# Nanobody substitutions at the surface of an actinomycete tetratricopeptide repeat protein

The target is a tetratricopeptide repeat protein from Actinomycetes.

Target sequence: MFNPDVISSLALDWTGDPYGRFRWAEGLFAQKKYREAARELQALIAEVSDDLDVRHGLLDARLLLARAQYHAAHLTRAEETCRQILADHPTEAYAALLLGRSLERQSRRDEAALVMARARALGAEV

Starting nanobody, numbered sequentially along the chain: QVQLQESGGGLVQAGGSLRLSCAASGRTLSFNYMGWYRQAPGKERELVATIYRGGLIGYADSVRGRFTIARDNAKNTVYLQMNSLNPEDTAVYYCNALRYDMMGDEEYDYWGQGTQVTVSS

All structures and outcomes described here are predictions from a structural model, and none has been measured.

## CDR2 beside target Asp60

Variant p.Leu56Ile leaves predicted affinity about level with the starting design. The binder's Leu56 lies against target Trp14, Phe22 and Asp60, and its backbone hydrogen-bonds to Asp60. Isoleucine exchanges Trp14 for Tyr19 and keeps the rest, so either hydrophobic isomer seems to fit. Leucine is retained.

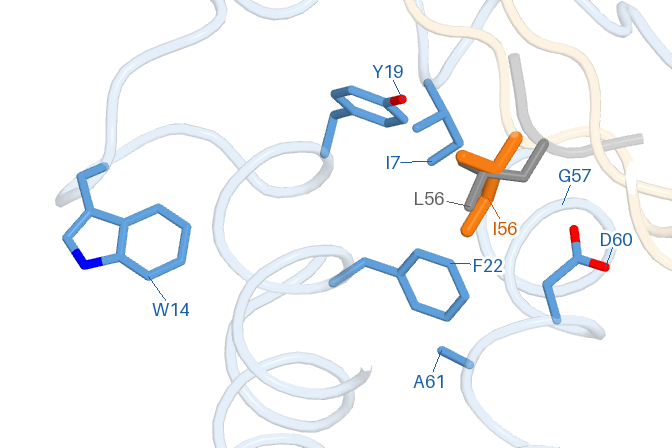
Substitution p.Leu56Ile near target Trp14, Tyr19, Phe22 and Asp60, with the old side chain gray, the new one orange and target residues blue. Throughout, dashed lines are the polar contacts of just the one model drawn; the text goes by what most predictions agree on, which may be fewer bonds.

As a result of p.Gly55Val, much of the predicted affinity is lost. Gly55 also hydrogen-bonds through its backbone to target Asp60, but with valine the model finds no reliable binding arrangement. A side chain branched at the β-carbon may restrict the backbone shape this bond needs.

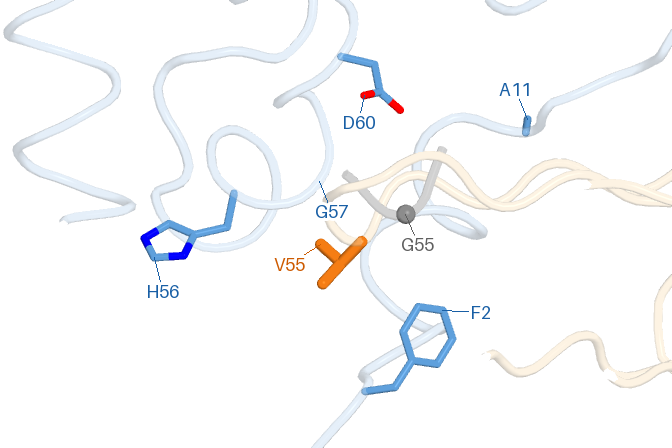
Substitution p.Gly55Val near target His56, Gly57 and Asp60.

Under the p.Gly54Ser variant, the modelled interaction is strongly disfavoured. Gly54 is another backbone partner of target Asp60, and the serine variant cannot be placed with confidence. The contacts do not explain why so small an addition costs so much.

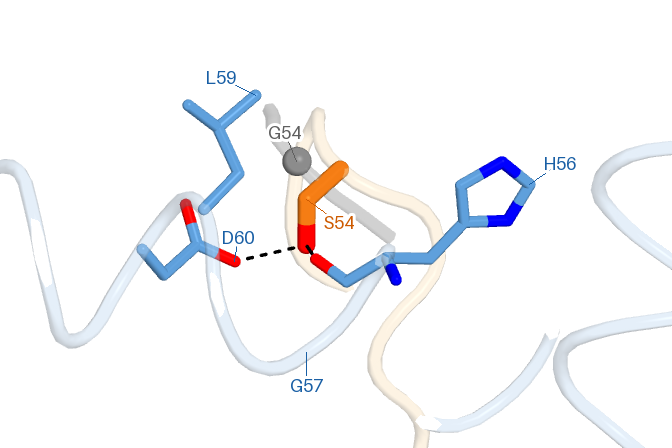
Substitution p.Gly54Ser near target His56, Leu59 and Asp60.

## CDR3 and CDR2 along the target helices

If p.Tyr100Trp is made, predicted binding is comparable to that of the best design so far, still the starting sequence. In CDR3, Tyr100 rests against target Arg67 and hydrogen-bonds to it. Tryptophan loses the bond but also reaches Leu63, and the binder shifts so that its Ser30 and Arg53 meet target Tyr94. These gains may offset the loss, and tyrosine stays.

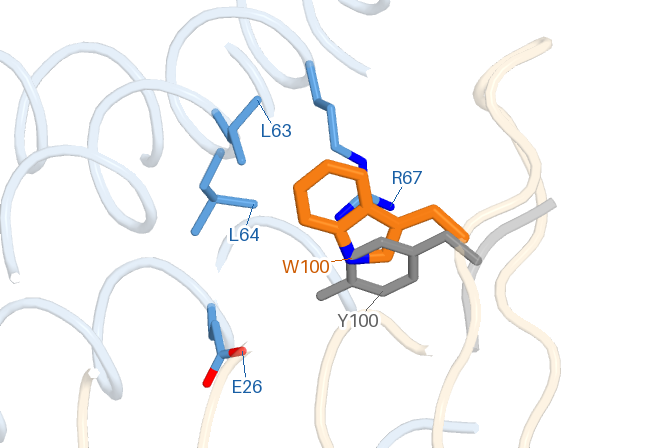
Substitution p.Tyr100Trp near target Glu26, Leu63 and Arg67.

With p.Tyr52Val in this binder, predicted binding goes down sharply. Tyr52 of CDR2 lies against target Phe22, Glu26 and Asp60 and hydrogen-bonds to Glu26. Valine is probably too short to span this patch and has no polar tip; the model yields no dependable complex.

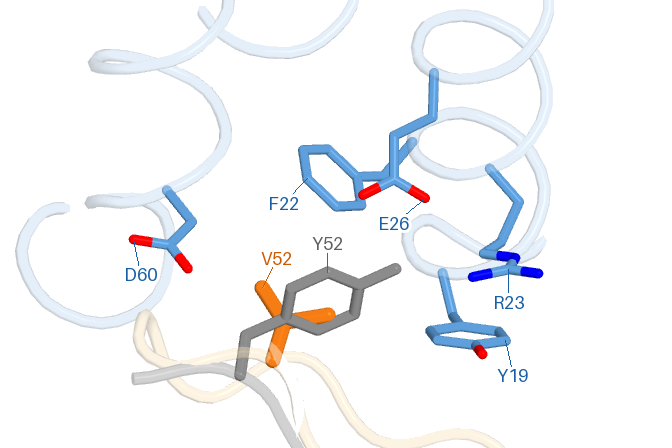
Substitution p.Tyr52Val near target Phe22, Glu26 and Asp60.

Should p.Tyr52Phe be adopted, the target is expected to be held more weakly. Phenylalanine keeps the ring and lacks only the hydroxyl, yet the binder's placement is again uncertain. The hydrogen bond to target Glu26 therefore appears to matter, while the milder loss than with valine suggests that the ring contributes too.

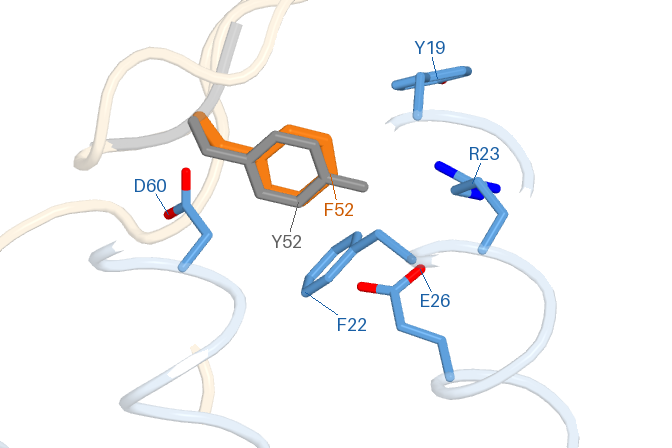
Substitution p.Tyr52Phe near target Phe22, Arg23 and Glu26.

Variant p.Asp105His brings no clear change in predicted affinity. Asp105 of CDR3 touches and hydrogen-bonds to target His71, whereas histidine settles against Lys32. Neither the negative charge nor the bond to His71 seems essential, and the substitution is not carried forward.

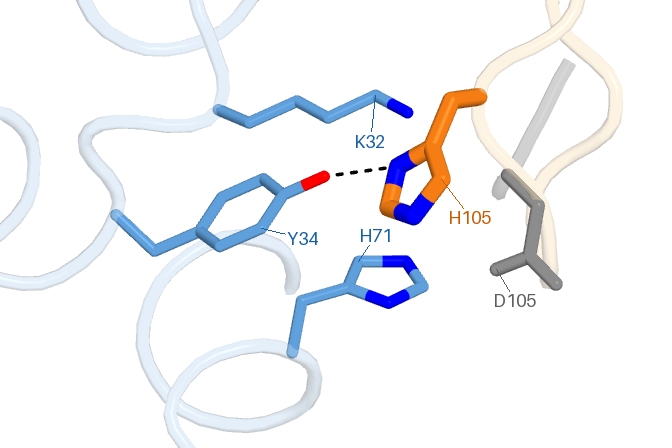
Substitution p.Asp105His near target Lys32, Tyr34 and His71.

## The surface around target Asp60 and Glu26

As a result of p.Gly55Asp, predicted affinity is neither appreciably gained nor lost. The backbone bond to target Asp60 survives, while binder Arg53 gains contact with target Tyr94, and binder Met102 with target Arg67. Position 55 can thus accept a side chain, and valine's difficulty more plausibly lies in its β-branching. Glycine is kept.

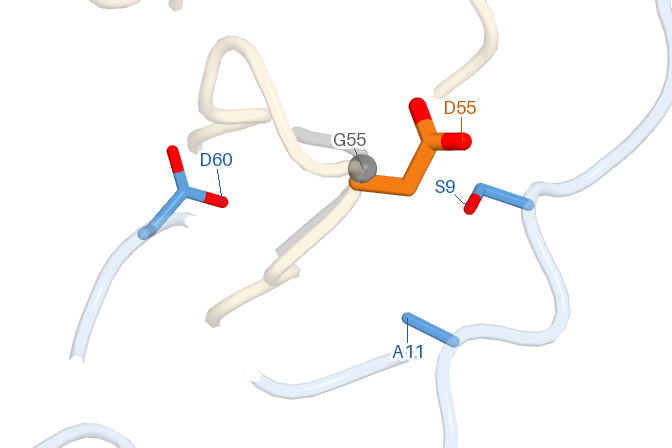
Substitution p.Gly55Asp near target Ser9, Ala11 and Asp60.

Under the p.Gly54Tyr variant, the modelled interaction is favoured, and this becomes the best design so far. Tyrosine preserves glycine's backbone bond to target Asp60, lays its ring against Leu59, Asp60, Leu63 and Glu92, and hydrogen-bonds to Glu92. The binder shifts, losing the salt bridge from its Arg53 to Glu92, while its Tyr100, Met102 and Gly104 gain contacts with target Glu26, Arg67 and His71, respectively. The ring probably repays the loss of glycine's flexibility by covering leucines that serine is too short to cover.

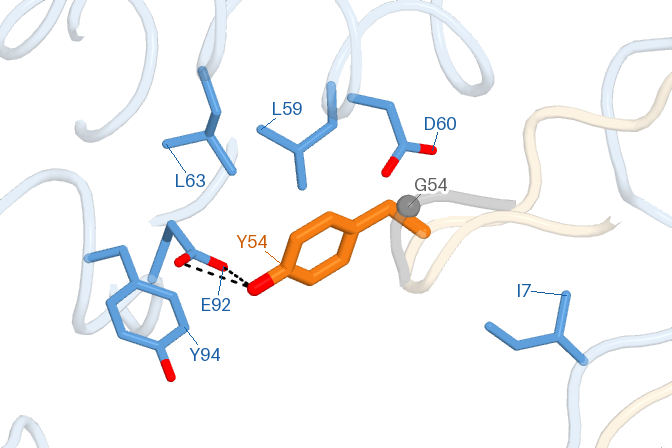
Substitution p.Gly54Tyr near target Leu59, Asp60, Leu63 and Glu92.

If p.Tyr33Arg is added, binding is predicted to be better, and this variant is carried forward in turn. Tyr33 of CDR1 only grazes target Arg23. Arginine forms a salt bridge with Glu26, and the backbone of binder Gly104 gains a hydrogen bond to target Arg67. These gains apparently outweigh the repulsion expected from bringing a positive charge close to Arg23.

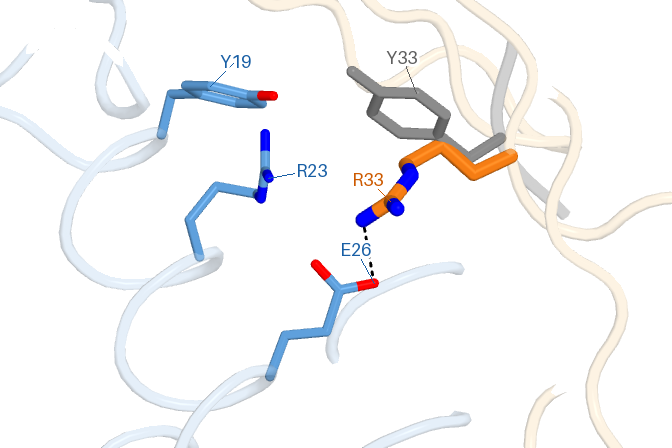
Substitution p.Tyr33Arg near target Tyr19, Arg23 and Glu26.

## The target Lys32 edge and the CDR2 backbone

With p.Asp105Glu in this binder, computed binding stays about where it is. In the best design so far, Asp105 lies against target Phe29, Tyr34 and His71, forms a salt bridge with Lys32 and hydrogen-bonds to Tyr34. Glutamate keeps all of these except Phe29, while the binder shifts and its Arg53 meets target Tyr94. The longer acid seems to do the same job, so aspartate remains.

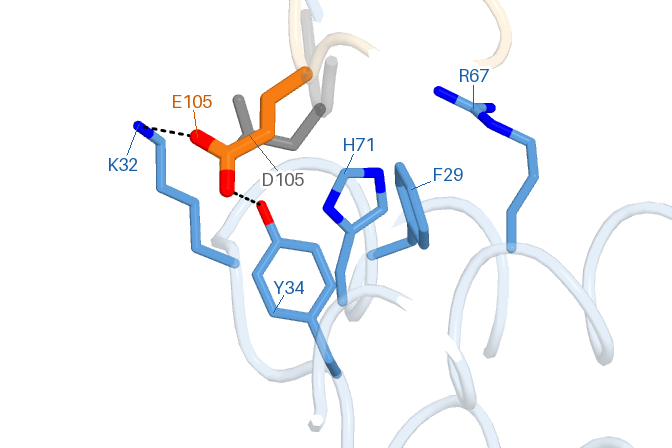
Substitution p.Asp105Glu near target Phe29, Lys32, Tyr34 and His71.

Should p.Tyr54Pro be adopted, the target is expected to be held far more weakly. No trustworthy complex emerges. Proline lacks an amide hydrogen and constrains the loop, which probably disrupts the backbone bond to target Asp60. It also removes the ring that reaches Leu59, Leu63 and Glu92.

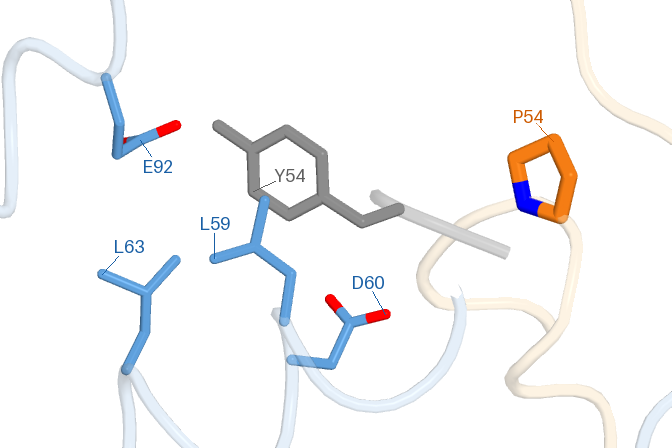
Substitution p.Tyr54Pro, laid onto the earlier design's pose, near target Leu59, Asp60, Leu63 and Glu92.

Variant p.Asp105Ser is roughly at parity in predicted affinity and is not kept. Serine still touches target Phe29 and Tyr34 and hydrogen-bonds to Tyr34, but gives up the Lys32 salt bridge and the His71 contact. Elsewhere, binder Asn73 and target Asp5 become hydrogen-bonded backbone to backbone. As with histidine, the charge at position 105 appears dispensable.

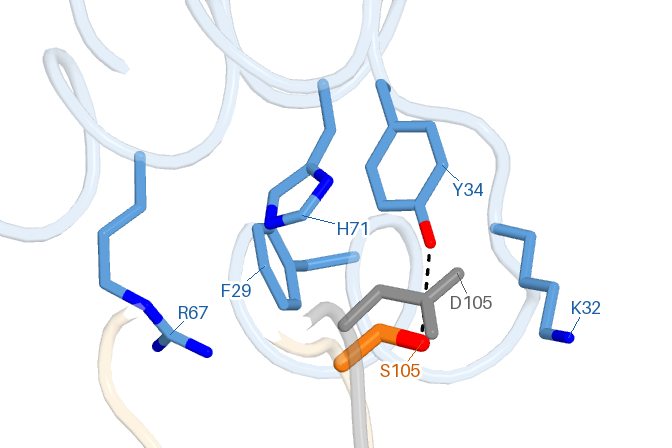
Substitution p.Asp105Ser near target Phe29, Lys32 and Tyr34.

As a result of p.Gly58Val, predicted affinity is lost. Valine presses against target Tyr19, which glycine scarcely reaches, and binder Glu106 gains a salt bridge with target Lys32. However, hydrogen bonds from binder Thr50 to Tyr19 and from binder Gly55 to target Asp60 disappear, as does the contact of binder Asp105 with target Phe29. The added bulk probably unseats CDR2.

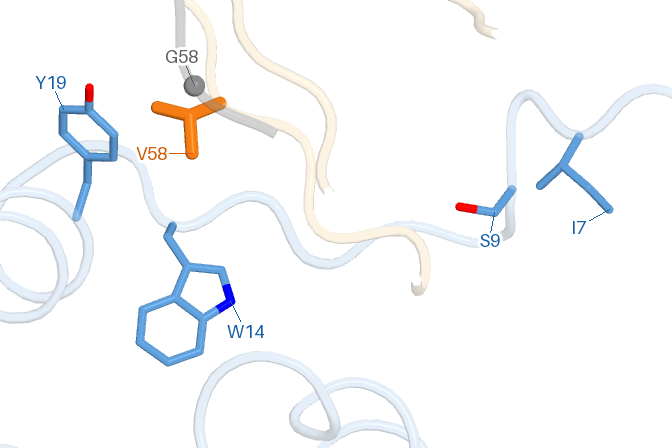
Substitution p.Gly58Val near target Ile7, Trp14 and Tyr19.

## The target Tyr94 patch and neighbouring CDR2 contacts

Under the p.Met102Ile variant, the modelled interaction is favoured, giving a new best design so far. Met102 of CDR3 lies against target Tyr94 and Leu97, with a backbone hydrogen bond to Tyr94. Isoleucine nestles among Arg67, Tyr94 and Leu98, its backbone now bonding to Arg67, and binder Arg53 gains contact with Tyr94. A shorter, more rigid hydrophobic side chain may fit this patch more snugly than flexible methionine.

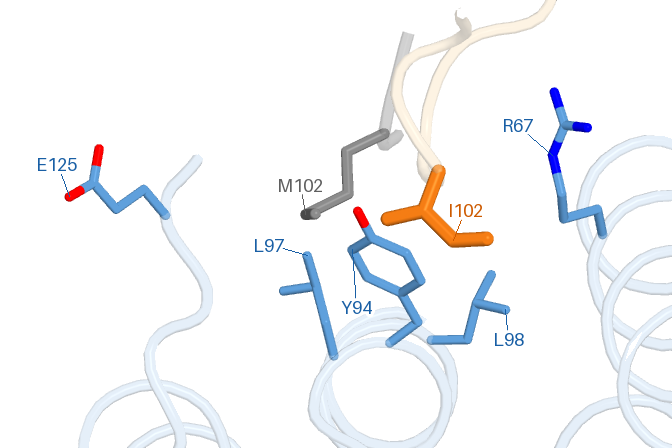
Substitution p.Met102Ile near target Arg67, Tyr94, Leu97 and Leu98.

If p.Gly55Thr is made, predicted binding is poorer. The backbone bond to target Asp60 persists, and the only contact lost is a distant one, between binder Asp105 and target Tyr34, so the contacts offer little explanation. Threonine does share valine's β-branching, which the tolerated aspartate lacks.

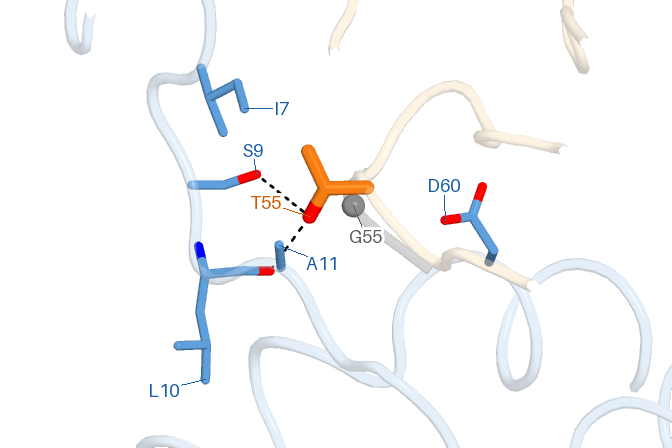
Substitution p.Gly55Thr near target Ser9, Ala11 and Asp60.

With p.Tyr52Arg in this binder, predicted binding falls steeply. Arginine still touches target Phe22 and Asp60, replaces the hydrogen bond to Glu26 with a salt bridge, and hydrogen-bonds to Tyr19. It also lies close to target Arg23, as binder Arg33 already does. Crowded positive charge and the missing ring plausibly outweigh the new bonds.

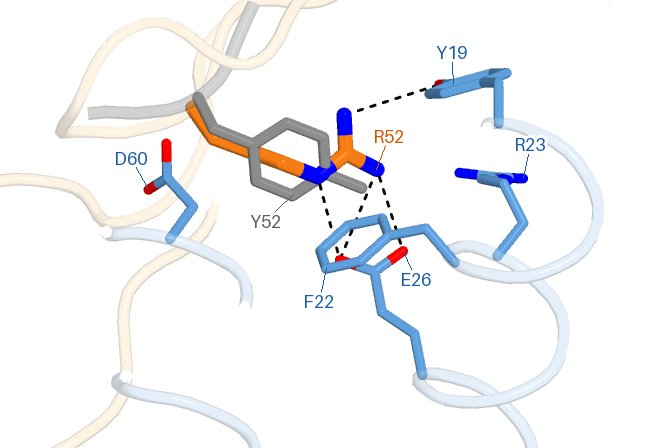
Substitution p.Tyr52Arg near target Phe22, Arg23, Glu26 and Asp60.

Should p.Arg53Ile be adopted, the target is expected to be held less tightly. Arg53 lies along target Tyr94 and hydrogen-bonds to it, whereas isoleucine merely brushes Asp60. Length and a polar tip both seem useful here, so arginine is retained.

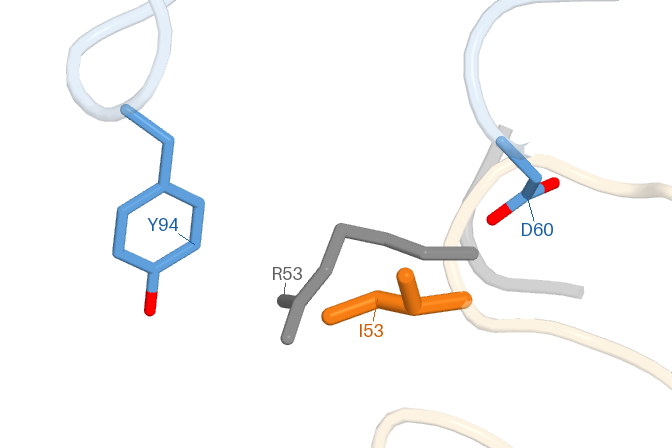
Substitution p.Arg53Ile near target Asp60 and Tyr94.

## What the target asks of a binder

The best design overall carries p.Tyr33Arg, p.Gly54Tyr and p.Met102Ile. Its predicted binding is far better than that of the starting nanobody, and its interface is modelled with confidence.

Final sequence: QVQLQESGGGLVQAGGSLRLSCAASGRTLSFNRMGWYRQAPGKERELVATIYRYGLIGYADSVRGRFTIARDNAKNTVYLQMNSLNPEDTAVYYCNALRYDIMGDEEYDYWGQGTQVTVSS

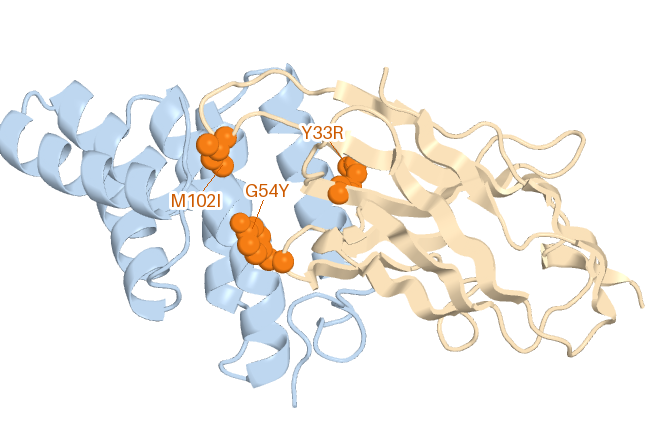
The final complex, with the target pale blue, the binder pale orange and the side chains that differ from the start shown as orange spheres.

The predictions favour an interface centred on CDR2, with the backbone of binder positions 54 to 56 hydrogen-bonding to target Asp60. Position 52 prefers tyrosine, with its ring against target Phe22 and its hydroxyl at Glu26. Tyrosine also suits position 54, where it reaches target Leu59, Leu63 and Glu92. Arginine is favoured at binder position 33, opposite target Glu26, and at 53, against target Tyr94. In CDR3, a compact hydrophobic isoleucine at 102 suits target Arg67, Tyr94 and Leu98.

Other binder positions appear more permissive: 55 accepts glycine or aspartate, 56 leucine or isoleucine, 100 tyrosine or tryptophan, and 105 any of the polar residues tried. The predictions argue against β-branched side chains at 55, added bulk at 58, serine or proline at 54, isoleucine at 53, and replacing Tyr52, even with an arginine that forms a salt bridge.